# Side-chain swaps in a minibinder against a LysR family regulator

The target is a bacterial LysR family transcriptional regulator.

Target sequence: MELRHLKYFVTVAEELSFSRAAVRLDISQPTLSRQIKNLEDELNVVLFLRQSDGLILTEGGKFFLEQSKRYFTSQSCRRANPQGSLH

Starting binder sequence: QKNFLAGMSRKEIKKAIKQLRKAIRNLEKLIDNLERQIEEIKEGEGEDEEEREERRELQIIKNVLDDLLDYFRELIRELEKRLKEKDA

A model of the two together, with the target as the first chain:
């Protein structure tokens, strides 16, 4: 499991759509779908469910999203944010 | 969060506990493996910038899984409490 897999998960969870998330990530939808499936298998947790009216998060998926966003935002964005150095 | 636990039957509670125990065992193994990978990078003396970044990334993943593990343990405690209430 790598940090990019958390990024993929967060993006799918925000879009609630594999196709929209794939566009945003600039990867193919089959690749993204496979990576999410591999993540779910590795965790032994179902994170998403397909419903008649779209993709939803499970309760485990909601919690995993909250934790991933917390760590991902605080750790990864600091490197890409030059304003954090101010003067 | 706990609202979806309301109205669960005794049988559904037992099934959920069994499933959560399996997920907890799997998370414990993943966390142990991440700890070993982090320690292997620290044991490589003269750690370069790429190795420091890899260790940092592994630690982020481990922290997320630690939090998920704690959440599942809390769910089991809540489910066990509800099961005892139904048995009373």
């Amino acid at each position: 499991m790598e940090l990019r897999h958390l990024k993929y998960f967060v993006t799918v969870a925000e879009e609630l759509s594999f196709s929209r998330a794939a566009v945003r990530l600039d990867i193919s939808q089959p690749t993204l779908s496979r990576q999410i499936k591999n993540l779910e298998d590795e965790l032994n947790v179902v994170l998403f469910l397909r419903q008649s009216d779209g993709l939803i998060l499970t309760e485990g998926g909601k919690f995993f999203l909250e934790q991933s966003k917390r760590y991902f935002t605080s750790q990864s964005c600091r490197r890409a944010n030059p304003q954090g150095s101010l003067h | 969060q706990k609202n979806f636990l309301a109205g669960m039957s005794r049988k559904e509670i037992k099934k959920a506990i069994k499933q959560l125990r399996k997920a907890i065992r799997n998370l414990e193994k993943l966390i142990d493996n991440l700890e070993r990978q982090i320690e292997e990078i620290k044991e490589g003396e003269g750690e370069d910038e790429e190795e420091r970044e890899e260790r940092r990334e592994l630690q982020i993943i481990k922290n997320v899984l630690d939090d998920l593990l704690d959440y599942f343990r809390e769910l089991i405690r809540e489910l066990e409490k509800r099961l005892k209430e139904k048995d009373a």

All structures and changes in binding described here are computed predictions, unconfirmed by measurement.

## 1. Position 61

The first candidate has valine in place of the binder's Ile61, which lies in helix 2 against the target's Met1, Glu2 and Leu3. The swap leaves a stronger predicted binder, which becomes the reference, the design that new candidates are built on and compared with. Valine keeps the same partners, so its shorter side chain may simply fit better, although contacts along the binder's helix 1 also shift.

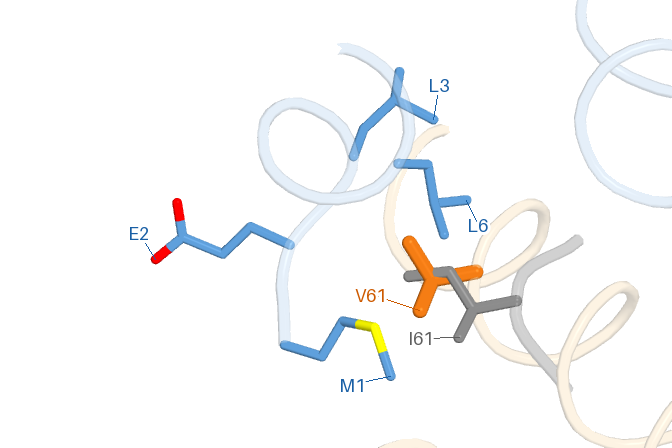
Valine in place of Ile61 beside the target's Met1, Glu2, Leu3 and Leu6, with the old side chain gray, the new one orange and target residues blue. Only one of the repeated predictions is pictured each time, with dashes for its possible hydrogen bonds; the text follows the consensus of the predictions, so the two can differ.

## 2. Positions 30, 61 and 63

This candidate has methionine in place of Leu30, isoleucine in place of Val61 and glutamine in place of Asn63. The old residues touch the target's Glu42, N-terminus and Tyr71, respectively. The binder is predicted to hold on more loosely than the reference. Met30 adds contact with the target's Met1 and Leu43, while Ile61 trades Met1 for Leu6. The result fits a preference for valine at 61, without isolating it.

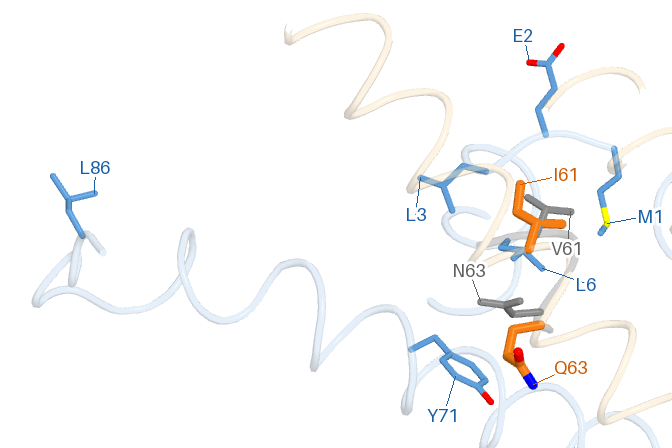
Isoleucine in place of Val61 and glutamine in place of Asn63, near the target's Met1, Leu3, Leu6 and Tyr71.

## 3. Positions 22, 23, 56 and 71

Asparagine in place of Lys22 and leucine in place of Ala23 alter neighbors of the target's Asn44. They come with tyrosine in place of Arg56, which grazes the target's Gln75, and lysine in place of Tyr71, which rests on its Phe63. Computed binding is essentially unaltered. Asn22 loses contact, Leu23 adds the target's Val45, Tyr56 meets Ser76 and Lys71 turns to Gln67, so gains and losses may cancel.

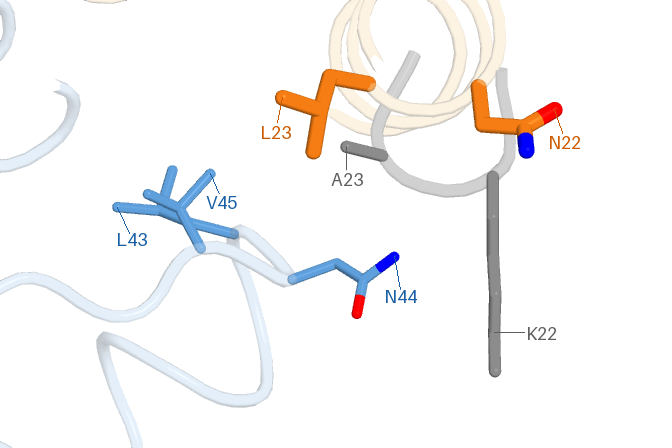
Leucine in place of Ala23 and asparagine in place of Lys22, near the target's Leu43, Asn44 and Val45.

## 4. Positions 26, 34, 59 and 67

The swaps are histidine in place of Asn26, tryptophan in place of both Leu34 and Gln59, and proline in place of Asp67. Of the old residues, only Asp67 is firmly engaged, touching the target's Gln67 and hydrogen bonding to its Tyr71. The candidate is expected to bind far more loosely. Trp34 reaches the target's Met1 and Pro67 its Phe63, but proline cannot donate a backbone hydrogen bond and plausibly distorts helix 2.

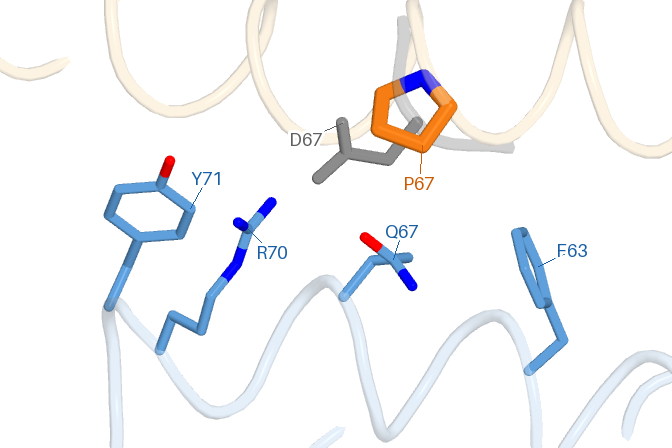
Proline in place of Asp67, with the target's Phe63, Gln67 and Tyr71.

## 5. Positions 23, 65, 67 and 72

Here the binder has leucine in place of Ala23, asparagine in place of Leu65, glutamine in place of Asp67 and aspartate in place of Phe72. Ala23 touches the target's Asn44, Leu65 brushes Met1, Leu43 and Phe64, Asp67 meets Gln67 and Tyr71, and Phe72 covers Val45. These swaps leave a much weaker predicted binder, with no reliable placement on the target. Polar groups at 65 and 72 probably suit their hydrophobic surroundings poorly.

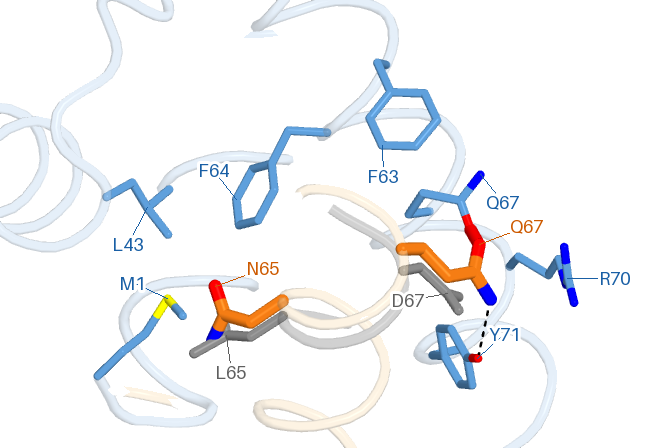
Glutamine in place of Asp67 and asparagine in place of Leu65, near the target's Met1, Leu43, Phe64 and Gln67.

## 6. Position 3

Serine in place of Asn3 changes a binder loop residue with no lasting target contact. The modelled binder holds on about as tightly as the reference. Serine also stays clear of the target, which probably explains the indifference.

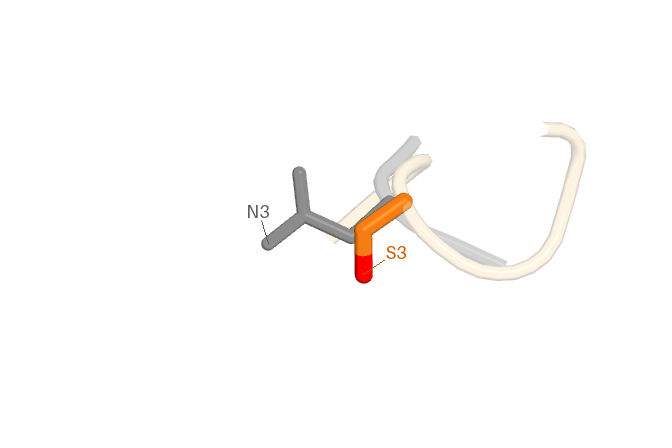
Serine in place of Asn3, with no target residue close enough to draw.

## 7. Positions 4, 30, 65 and 71

This candidate combines lysine in place of Phe4, asparagine in place of Leu30, methionine in place of Leu65 and phenylalanine in place of Tyr71. The old residues meet the target's Glu59, Glu42, Met1 (lightly) and Phe63, respectively. Computed binding is far weaker. Asn30 hydrogen bonds to Glu42, and Met65 and Phe71 keep those partners, but Lys4 only skims Glu59. New polar contacts may fail to repay the hydrophobic surface lost at 4 and 30.

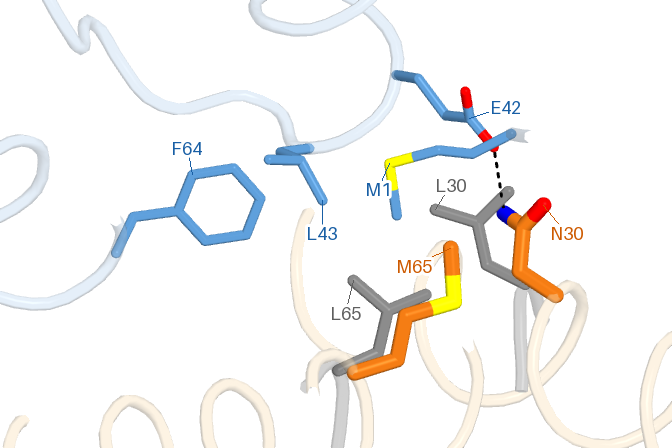
Asparagine in place of Leu30 and methionine in place of Leu65, near the target's Met1, Glu42, Leu43 and Phe64.

## 8. Positions 57, 64 and 72

The swaps are glutamine in place of Glu57, leucine in place of Val64 and tyrosine in place of Phe72. Glu57 touches the target's Leu3, Val64 sits among its Leu6, Phe64, Gln67 and Tyr71, and Phe72 covers its Val45. The candidate is predicted to bind more loosely. Gln57 and Leu64 keep their partners, while Tyr72 exchanges Val45 for a hydrogen bond to the target's Leu43 backbone. Crowding at 64 or the lost hydrophobic contact could be responsible.

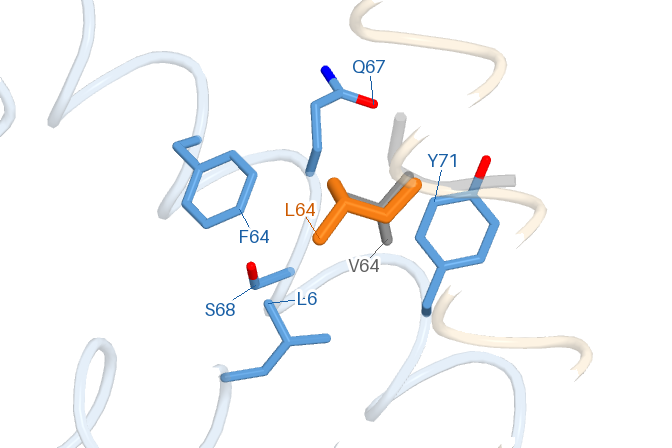
Leucine in place of Val64, among the target's Leu6, Phe64, Gln67 and Tyr71.

## 9. Position 25

Lysine in place of Arg25, a helix 1 residue that does not engage the target, leaves a predicted binder of about equal strength. Lysine preserves the charge and likewise finds no partner.

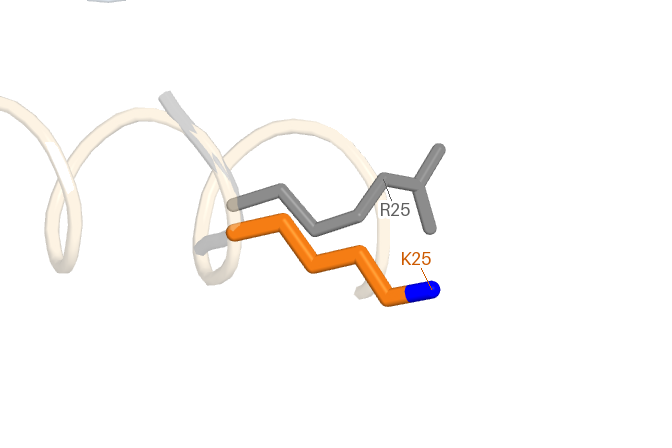
Lysine in place of Arg25, with no target residue within drawing range.

## 10. Position 66

With glutamate in place of Asp66, a helix 2 residue lacking steady target contact, the binder is expected to hold on much as the reference does. The longer acid still does not engage the target.

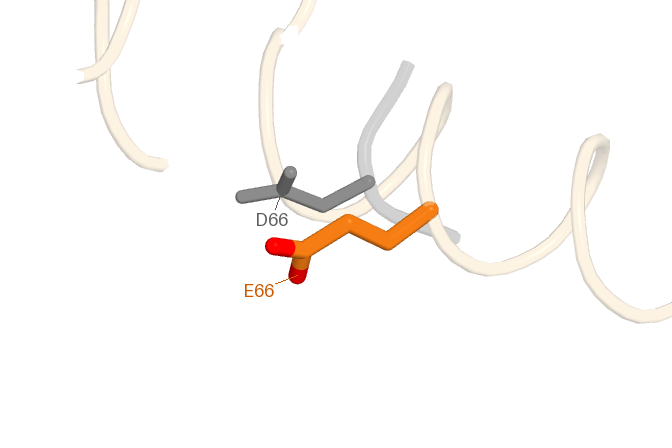
Glutamate in place of Asp66, with no target residue nearby to draw.

## 11. Positions 60, 64, 65 and 67

This candidate has phenylalanine in place of Ile60, lysine in place of Val64, valine in place of Leu65 and serine in place of Asp67. Ile60 contacts the target's Leu3, Tyr71 and Gln75, and the others continue that face of helix 2 toward the target's Phe64 and Gln67. Computed binding is much weaker, and no dependable pose emerges. A long, charged lysine in Val64's largely hydrophobic pocket is a likely contributor.

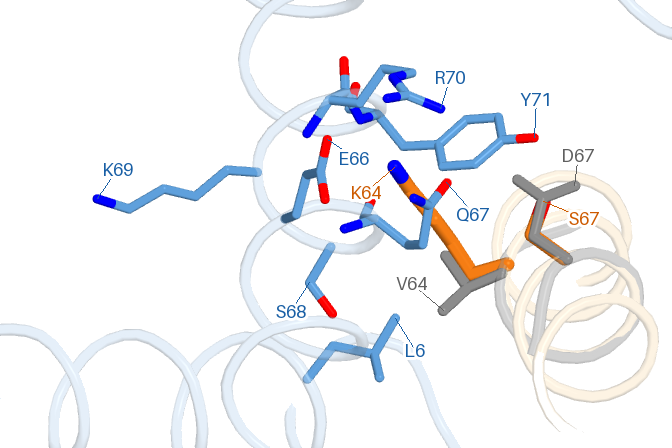
Lysine in place of Val64 and serine in place of Asp67, laid onto the reference's pose near the target's Leu6, Gln67 and Tyr71.

## 12. Positions 19, 34, 56 and 63

The binder takes glutamate in place of Gln19, histidine in place of Leu34, lysine in place of Arg56 and isoleucine in place of Asn63. The first three only graze the target's Asn44, Met1 and Gln75, while Asn63 leans on its Tyr71. The candidate is expected to bind much as before. Glu19 and His34 form hydrogen bonds with Asn44 and Met1, and Ile63 stays on Tyr71, but the binder's Asp67 loses its bond to that tyrosine. Such peripheral exchanges seem to matter little.

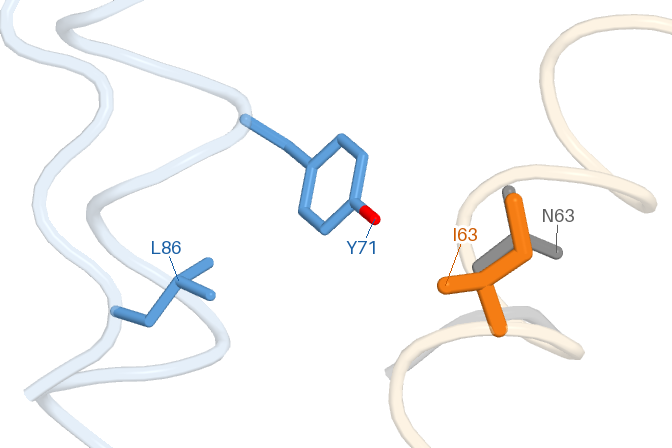
Isoleucine in place of Asn63, with the target's Tyr71 and Leu86.

## 13. Positions 13, 26, 67 and 71

The swaps are leucine in place of Ile13, serine in place of Asn26, alanine in place of Asp67 and tryptophan in place of Tyr71. Ile13 has no target partner, Asn26 skims the target's Asp41, Glu42 and Asn44, Asp67 meets its Gln67 and Tyr71, and the binder's Tyr71 rests on Phe63. The result is a stronger predicted binder and the new reference.

Ser26 hydrogen bonds to the target's Asn44, Ala67 touches Phe63 and Gln67, and Trp71 spreads over Glu59, Gly60 and Phe63. A broad ring beside a small, helix-favoring alanine plausibly covers this patch better, although no swap is tested alone.

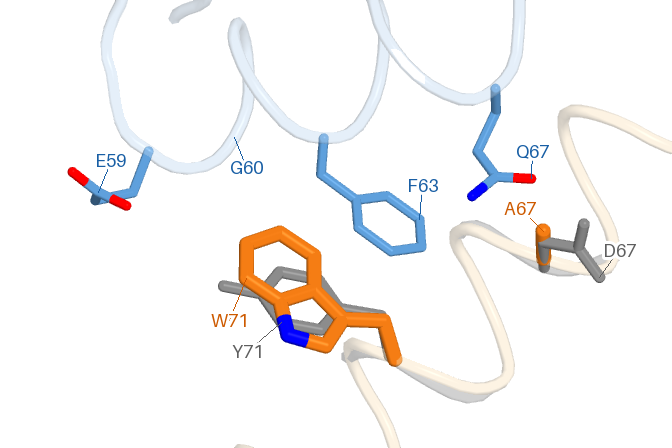
Alanine in place of Asp67 and tryptophan in place of Tyr71, with the old binder laid onto the new pose near the target's Glu59, Gly60, Phe63 and Gln67.

## 14. Positions 53, 60, 67 and 68

This candidate has aspartate in place of Glu53, glycine in place of Ile60, leucine in place of Ala67 and arginine in place of Leu68. Glu53 lacks a steady partner, Ile60 touches the target's Leu3 and Tyr71, Ala67 its Phe63 and Gln67, and Leu68 its Phe63 and Phe64. The binder is predicted to hold on far more loosely, and its position is uncertain. Glycine removes a hydrophobic side chain and may loosen the helix, while arginine probably forces charge into a nonpolar patch.

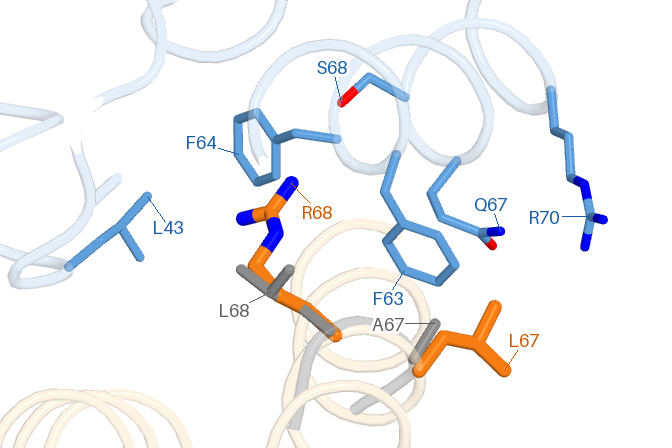
Arginine in place of Leu68 and leucine in place of Ala67, laid onto the reference's pose near the target's Phe63, Phe64 and Gln67.

## 15. Positions 27, 57 and 79

The swaps are valine in place of Leu27, aspartate in place of Glu57 and alanine in place of Leu79. Leu27 brushes the target's Leu43, Glu57 touches its Leu3, and Leu79 makes no steady contact. Computed binding is tighter, and this candidate becomes the reference. Asp57 keeps Leu3 and forms a salt bridge with the target's Arg79, while Val27 and Ala79 gain no partners. The charge pair is the likeliest explanation, and the gain comes despite Ser26 losing its hydrogen bond.

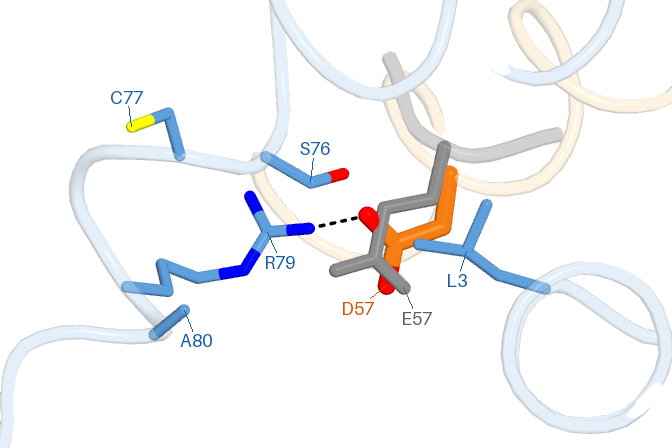
Aspartate in place of Glu57, with the target's Leu3, Ser76 and Arg79.

## 16. Positions 53, 63, 64 and 72

Histidine in place of both Glu53 and Val64 accompanies methionine in place of both Asn63 and Phe72. Glu53 grazes the target's Arg79, Asn63 touches its Tyr71, Val64 fills the pocket by Leu6 and Phe64, and Phe72 covers Val45. The candidate is predicted to bind far more loosely and cannot be placed with confidence. Histidine may be too bulky and polar for the pocket, and losing the ring at 72 may add to the cost.

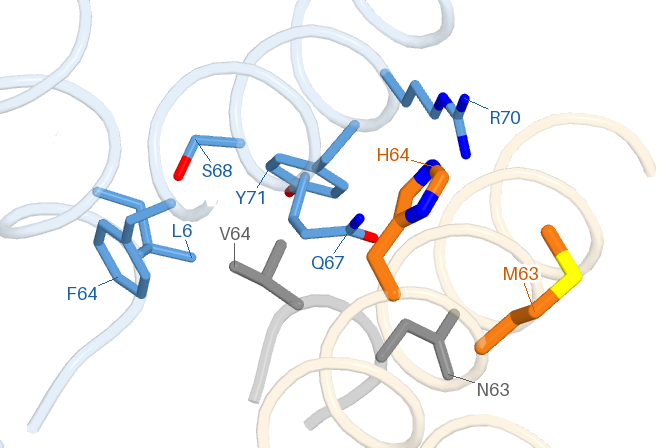
Histidine in place of Val64 and methionine in place of Asn63, near the target's Leu6, Phe64, Gln67 and Tyr71.

## 17. Position 6

Aspartate in place of Ala6, a binder loop residue with no steady target contact, leaves predicted strength about the same. Aspartate finds no partner either, and small contact shifts elsewhere appear inconsequential.

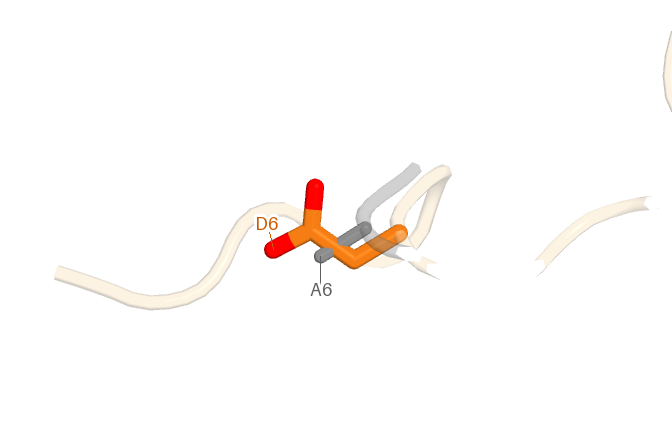
Aspartate in place of Ala6, with no target residue close enough to draw.

## What the predictions favor

The best design is candidate 15, which also carries the swaps of candidates 1 and 13. It is predicted to bind far better than the starting design, through a confidently modelled interface.

Final binder sequence: QKNFLAGMSRKELKKAIKQLRKAIRSVEKLIDNLERQIEEIKEGEGEDEEEREERRDLQIVKNVLDALLDWFRELIREAEKRLKEKDA

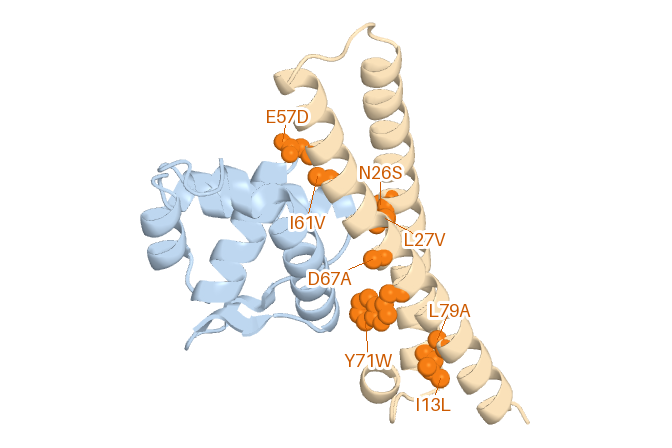
The final complex, with the target pale blue, the binder pale orange and side chains that differ from the start as orange spheres.

The predictions favor a largely hydrophobic face on the binder's helix 2. Compact, branched side chains at Ile60, Val61 and Val64 meet the target's N-terminal residues, Phe64 and Tyr71. Leu65 touches the target's Met1, and small Ala67, aliphatic Leu68 and broad Trp71 surround its Phe63. At the edges, the models favor Phe72 over the target's Val45, Phe4 by Glu59, Leu30 by Glu42, and a short acid at 57 paired with Arg79.

They argue against larger or charged residues at 64, charge at 68 or 72, polar replacements at 30 or 65, and proline or glycine within the contact helix. These warnings are inferences, since each swap came with others. Extra peripheral hydrogen bonds bring no consistent predicted benefit, and the single swaps away from the interface change little.